Interviewer: What surface does this minibinder cover on its target, a GDSL-like lipase/acylhydrolase family protein from Mycobacteriaceae?

Target: MAWGEMLDGSDLADTVAPGVQVVADVAAEGRAGYAVPGDHGSVFVDLTARAVKPDDVLVVFFGSRNDQGVDAGLLAEMARNAFDLARRITPAARLLVIGPPWPTADVPESVLQVRDILNATAHGAGAAFVDPIADRWFVDRPDLIGPDGVHPNDAGHAYLADKIAPIIGAQLPRRR

Starting binder: MRRRLIAALRALLRYALRRNPDGSLVISVRAEPLPDPEELRRAADAASRYFREEVGDITFLLFIDGDHATLIVQRRQ

In silico complex, binder last:
Amino acid sequence: MAWGEMLDGSDLADTVAPGVQVVADVAAEGRAGYAVPGDHGSVFVDLTARAVKPDDVLVVFFGSRNDQGVDAGLLAEMARNAFDLARRITPAARLLVIGPPWPTADVPESVLQVRDILNATAHGAGAAFVDPIADRWFVDRPDLIGPDGVHPNDAGHAYLADKIAPIIGAQLPRRR
Amino acid sequence: MRRRLIAALRALLRYALRRNPDGSLVISVRAEPLPDPEELRRAADAASRYFREEVGDITFLLFIDGDHATLIVQRRQ
Repeated sequence: MAWGEMLDGSDLADTVAPGVQVVADVAAEGRAGYAVPGDHGSVFVDLTARAVKPDDVLVVFFGSRNDQGVDAGLLAEMARNAFDLARRITPAARLLVIGPPWPTADVPESVLQVRDILNATAHGAGAAFVDPIADRWFVDRPDLIGPDGVHPNDAGHAYLADKIAPIIGAQLPRRR
Repeated sequence: MRRRLIAALRALLRYALRRNPDGSLVISVRAEPLPDPEELRRAADAASRYFREEVGDITFLLFIDGDHATLIVQRRQ
């Protein structure tokens, strides 16, 4: 999608009031999971501390395939720690947890376990849960997956953005 | 529909996901009063990459600084 298409402001009238701004901050780190430290040592609780502000209206967690194979109890504990931190920083915000996607319909049991643990932990925290595996993201789209058969290519990144952005939009409160 | 806000979020997410191909993100969204113009200028000067576009009374700002990315959508009075 071209940047110029994003600049027609006619559809934003109900969302952004005069004299107000909407801010979306992203914290990310390669290879990070809820329980698995990423390239710079962060887990999701660390990313939460960086991104979340007291006046947030929505906090979104996306991932993580990087947690496959982690002990179920540890994964649940670390996910709960991230969600509890967000609740502590911004008690009024909605929480949305989007589970891990997989590049094909043949999903390993270890990844299904991550999805199930995150689903249960999200419910315990009062968070909405979106399930890319159940929603068949990437299924029958090998054109979106890079040469290692695991990571999306650039078109695959655009595909994820196309999937996630409207989900975020649907969770935002409407301004009267 | 919130078509333009969703398109702006899509651009933010595409940049973030390209830089983090494992797809591990935490995203916060808030609504707040417009900042002092000096605060915005300092943020723009400090950012590694910065994009600004205006359409009528709507301004879109995208700041990229390492693994952190920020989208700001403002409506002037």

Designer: It covers largely hydrophobic strands and the neighbouring helices and loops, pairing its own strands with the target's and laying a helix alongside. The structures are computed, and every effect on binding reflects how a prediction model rates the interface, not a measurement.

Interviewer: The first trial changes the binder's R to H at position 4 and E to L at position 53. What happens?

Designer: Predicted binding is about the same. In the helix, histidine trades a salt bridge with target D8 for a hydrogen bond to its backbone, while the strand leucine gains packing against target W3 and L7. Neither edit is kept.

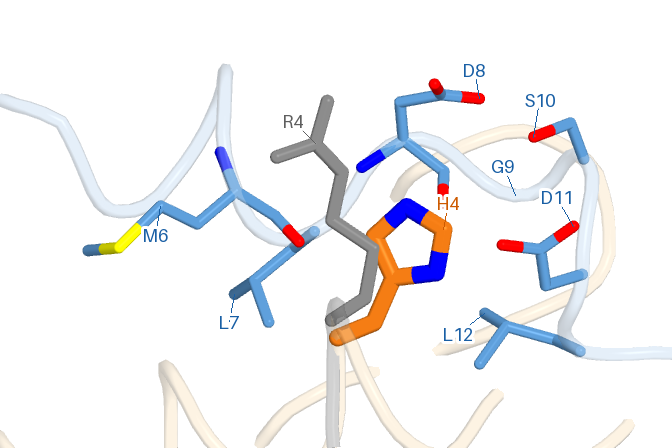
R to H at position 4 near target D8 and L12, with the old side chain gray, the new orange and target residues blue. Only one of the repeated predictions is pictured each time, with dashes for its possible hydrogen bonds; the description keeps to bonds found in a majority of the models.

Interviewer: And R to K at position 3, D to E at 22 and V to A at 73?

Designer: That is inferior by the score. Helix position 3 loses its salt bridge to target D11, and the longer loop glutamate keeps target R65 but leaves N66. Strand position 73 retains its backbone bond. The lost polar contacts may be responsible.

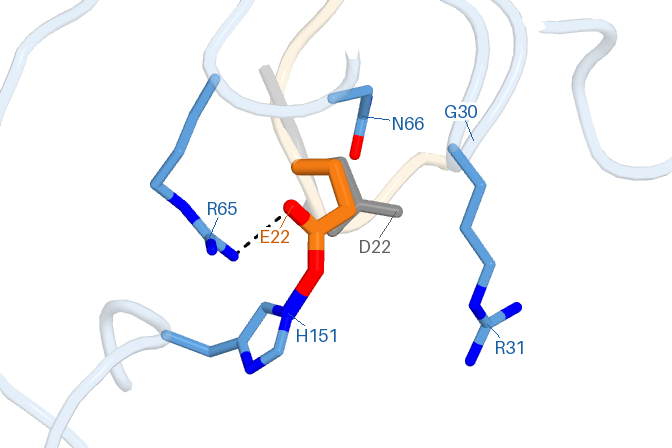
D to E at position 22, with target R31, R65, N66 and H151.

Interviewer: What about N to T at position 20, F to R at 60 and I to R at 72?

Designer: It is predicted to bind far worse, with no reliable placement. Originally, the loop asparagine bonds to target G30, while the two strand residues cover target L7, L12 and V23. Charged arginines probably suit those greasy surfaces poorly.

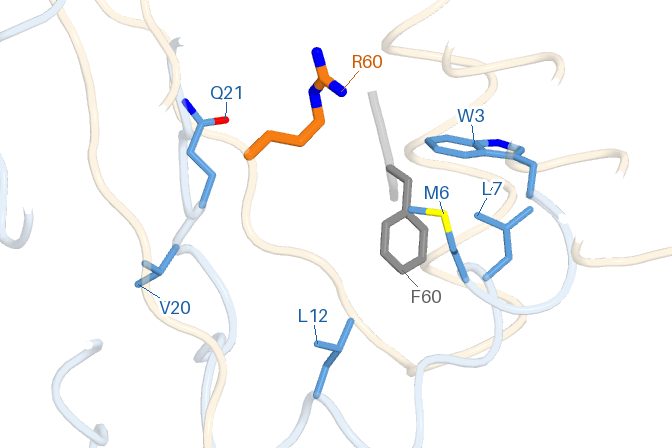
F to R at position 60, overlaid on the earlier pose, near target L7 and L12.

Interviewer: R to L at position 2, I to N at 27 and R to Y at 75?

Designer: Far inferior by the score, and the pose is uncertain. The original arginines bond to target backbone, and the strand isoleucine rests against target V26 and V60. Losing those donors or making that spot polar could each hurt.

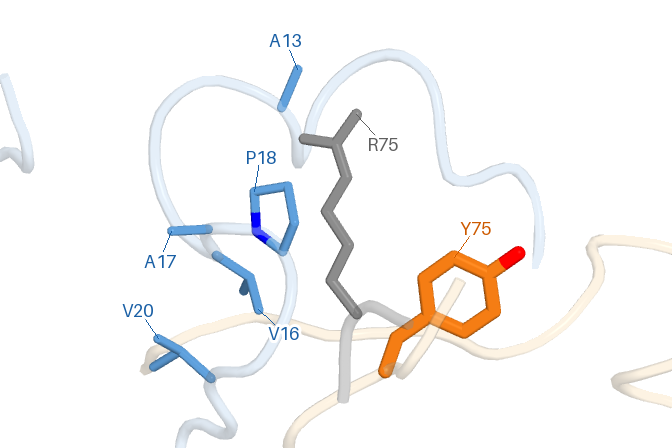
R to Y at position 75, overlaid on the earlier pose, beside target V16 and P18.

Interviewer: How do A to V at position 8, R to S at 10 and V to P at 55 fare?

Designer: Much worse binding is predicted. In the helix, valine reaches target L7 and L12, but serine reduces the salt bridge with target D162 to a hydrogen bond. Proline loses target D8 and may distort its own strand.

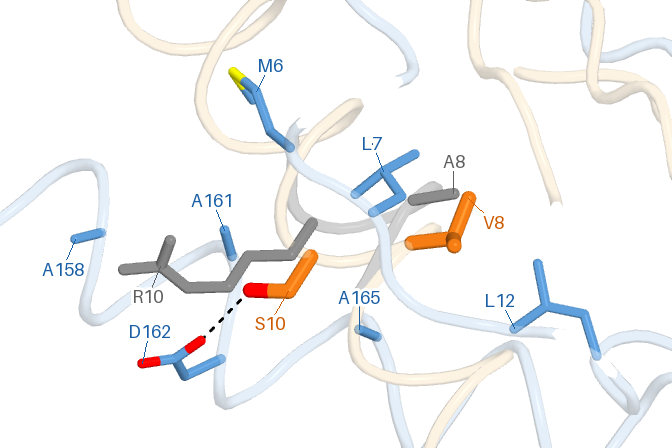
R to S at position 10 and A to V at 8, with target D162, L7 and L12.

Interviewer: Take R to E at position 3 with I to W at 27.

Designer: The pair is far inferior by the score. Glutamate forfeits the salt bridge to target D11. Tryptophan keeps target V26 and V60 and adds I168, so either its bulk or the charge reversal may outweigh the extra packing.

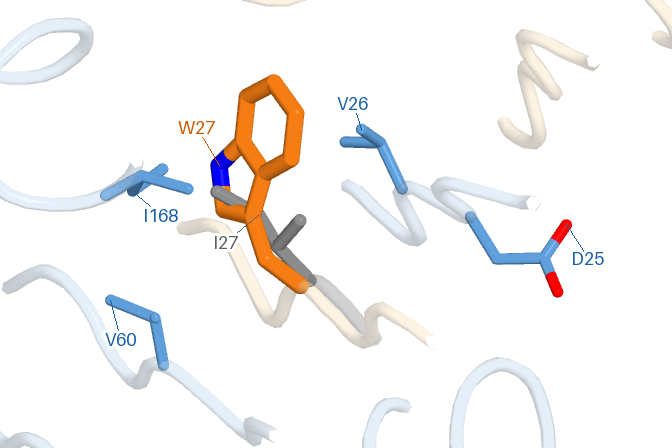
I to W at position 27, among target V26, V60 and I168.

Interviewer: And R to M at position 2 with P to Q at 21?

Designer: The score is essentially level. Methionine gives up the helix's hydrogen bonds to target T15, G169 and P173, while the loop glutamine bonds to target R31, perhaps compensating.

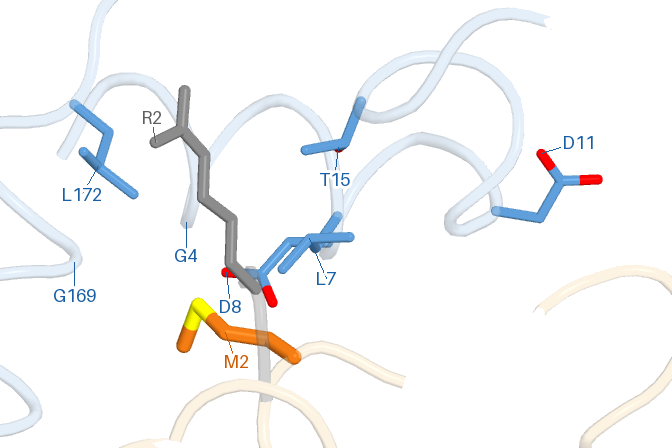
R to M at position 2, with target T15 and G169.

Interviewer: What of R to Q at position 30 and A to I at 69?

Designer: Predicted binding hardly moves, leaving the start as the running best. Both strand positions keep their backbone bonds. Salt bridges to target D25 and D56 disappear, suggesting they are dispensable here.

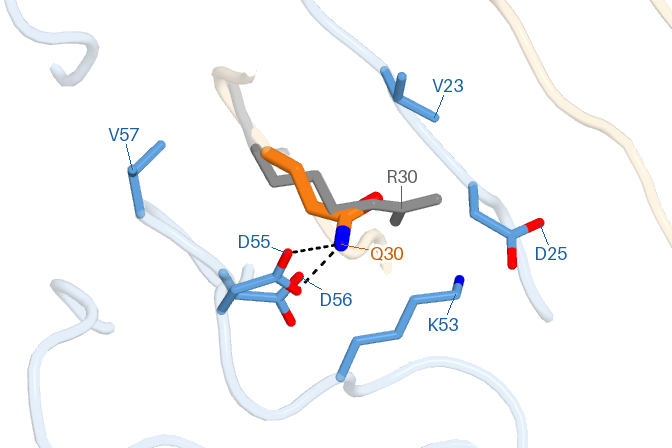
R to Q at position 30, near target D25 and D56.

Interviewer: R to D at position 18, S to A at 28 and H to F at 68?

Designer: This design is predicted to bind better and becomes the running best. On the strands, alanine nestles against target A51 and V52, and phenylalanine covers target D25 to A27, R50 and A51, a patch histidine only grazes. The helix aspartate exchanges a salt bridge with target D154, now a nearby like charge, for a hydrogen bond to target H157. Nonpolar packing plausibly helps, but no edit is isolated.

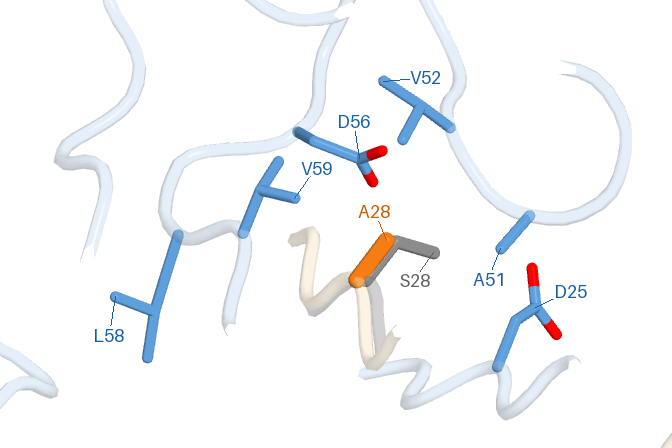
S to A at position 28, beside target A51 and V52.

Interviewer: From there, A to V at position 31 and L to A at 34?

Designer: They roughly tie with the running best and are dropped. Strand position 31 still only brushes the target, and the loop alanine preserves the backbone bond to target G19.

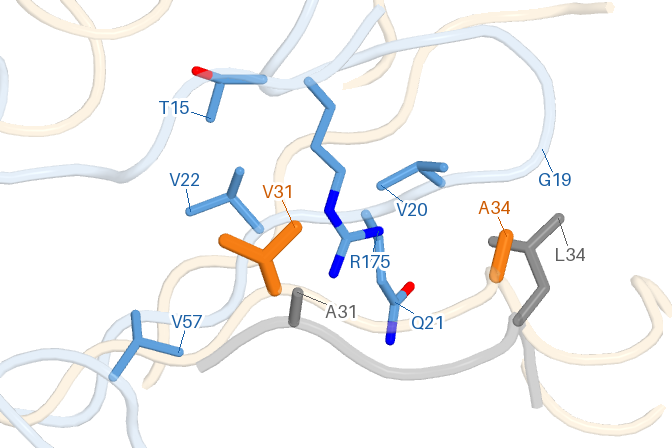
L to A at position 34 and A to V at 31, along target G19 to V22.

Interviewer: How about S to P at position 24, L to A at 25 and L to A at 34?

Designer: Binding is predicted to be worse. At the strand's start, proline, which lacks a backbone NH, loses the bonds to target E29 and A32. Alanine at 25 keeps its backbone bond to target F62 but stops packing against it.

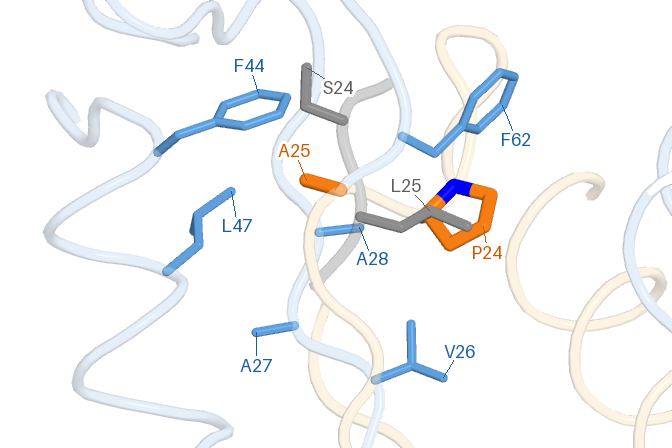
S to P at position 24 and L to A at 25 near target F44 and F62, with the old binder overlaid on the new pose.

Interviewer: L to M at position 12 and R to H at 75?

Designer: By the score, that is inferior. The helix methionine loses leucine's packing against target A24 and V26, and the strand histidine lets go of the target stretch from A13 to V20. Either loss could matter.

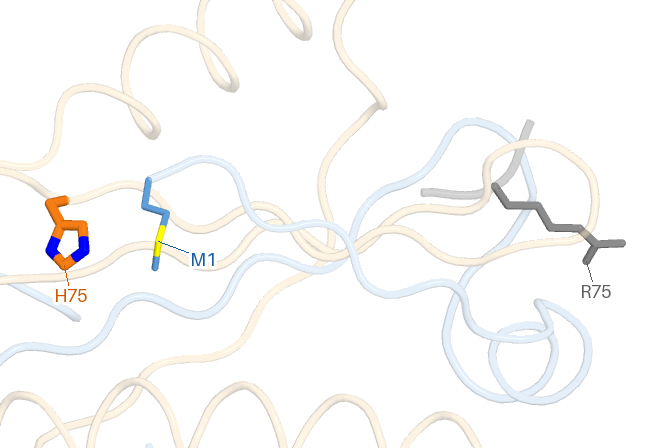
R to H at position 75 near target M1, with the old binder overlaid on the new pose.

Interviewer: And R to K at position 10, A to S at 28 and V to F at 29?

Designer: It is predicted to bind far worse. Lysine retains the salt bridge to target D162, and serine swaps packing for its earlier bond to target A51. The strand phenylalanine adds target V60 and I168, but the binder shifts and its L12 loses packing, which suggests crowding.

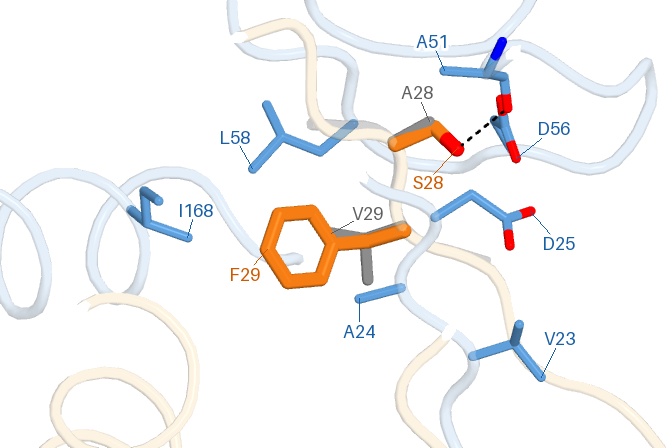
V to F at position 29 and A to S at 28, with target A51, L58 and I168.

Interviewer: What comes of L to A at position 34 with A to Q at 69?

Designer: The result is superior by the score, so both are carried forward. The positions keep the same contacts, including backbone bonds to target G19 and V26. Other contacts come and go, without clearly explaining the gain.

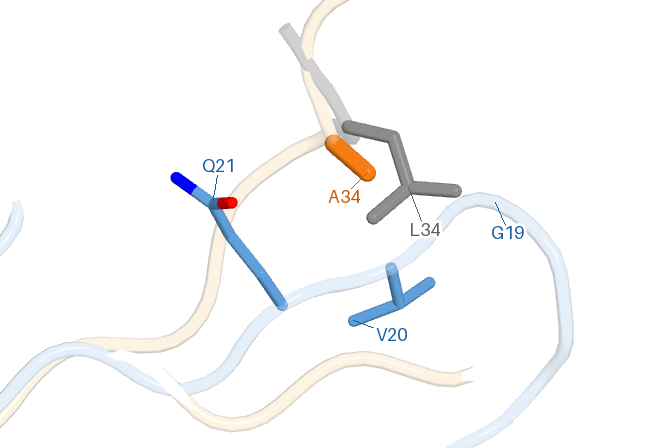
L to A at position 34, beside target G19, V20 and Q21.

Interviewer: On that design, S to P at position 24 and L to A at 25?

Designer: Far worse binding is predicted, and no dependable pose emerges. In the running best, serine bonds to target A32, S64 and N66, and leucine lies against target F62. Removing those side chains probably undermines this end of the strand.

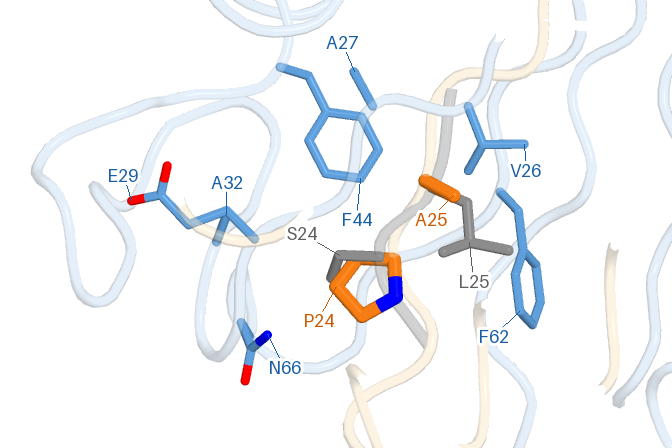
S to P at position 24 and L to A at 25, with target A32, F62 and N66.

Interviewer: Which design is best overall?

Designer: The one combining R to D at position 18, S to A at 28, L to A at 34, H to F at 68 and A to Q at 69: MRRRLIAALRALLRYALDRNPDGSLVIAVRAEPAPDPEELRRAADAASRYFREEVGDITFLLFIDGDFQTLIVQRRQ

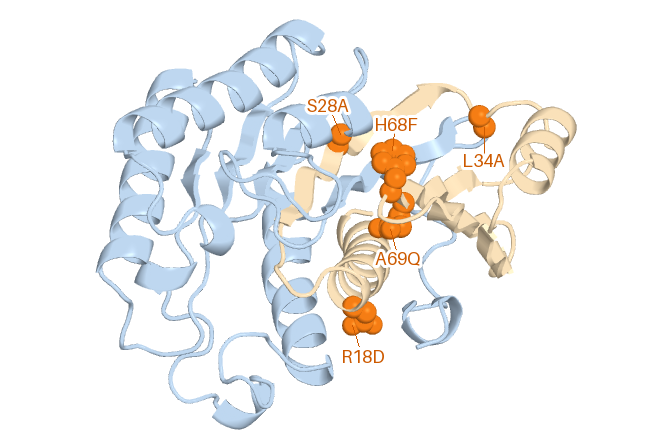
The final complex, with the target pale blue, the binder pale orange and changed side chains as orange spheres.

Interviewer: So what does this target want from a binder?

Designer: The predictions favor backbone pairing along binder positions 25 to 34 and 67 to 73, with moderately sized hydrophobic side chains at L12, L25, I27 and V29. They favor small A28 and aromatic F68 beside target A51, and keeping the binder's polar R10, D22, S24 and R75. They argue against proline in strands, bulky rings at 27 or 29, and charges at 60 and 72. Because the edits come in groups, each single-position preference remains an inference.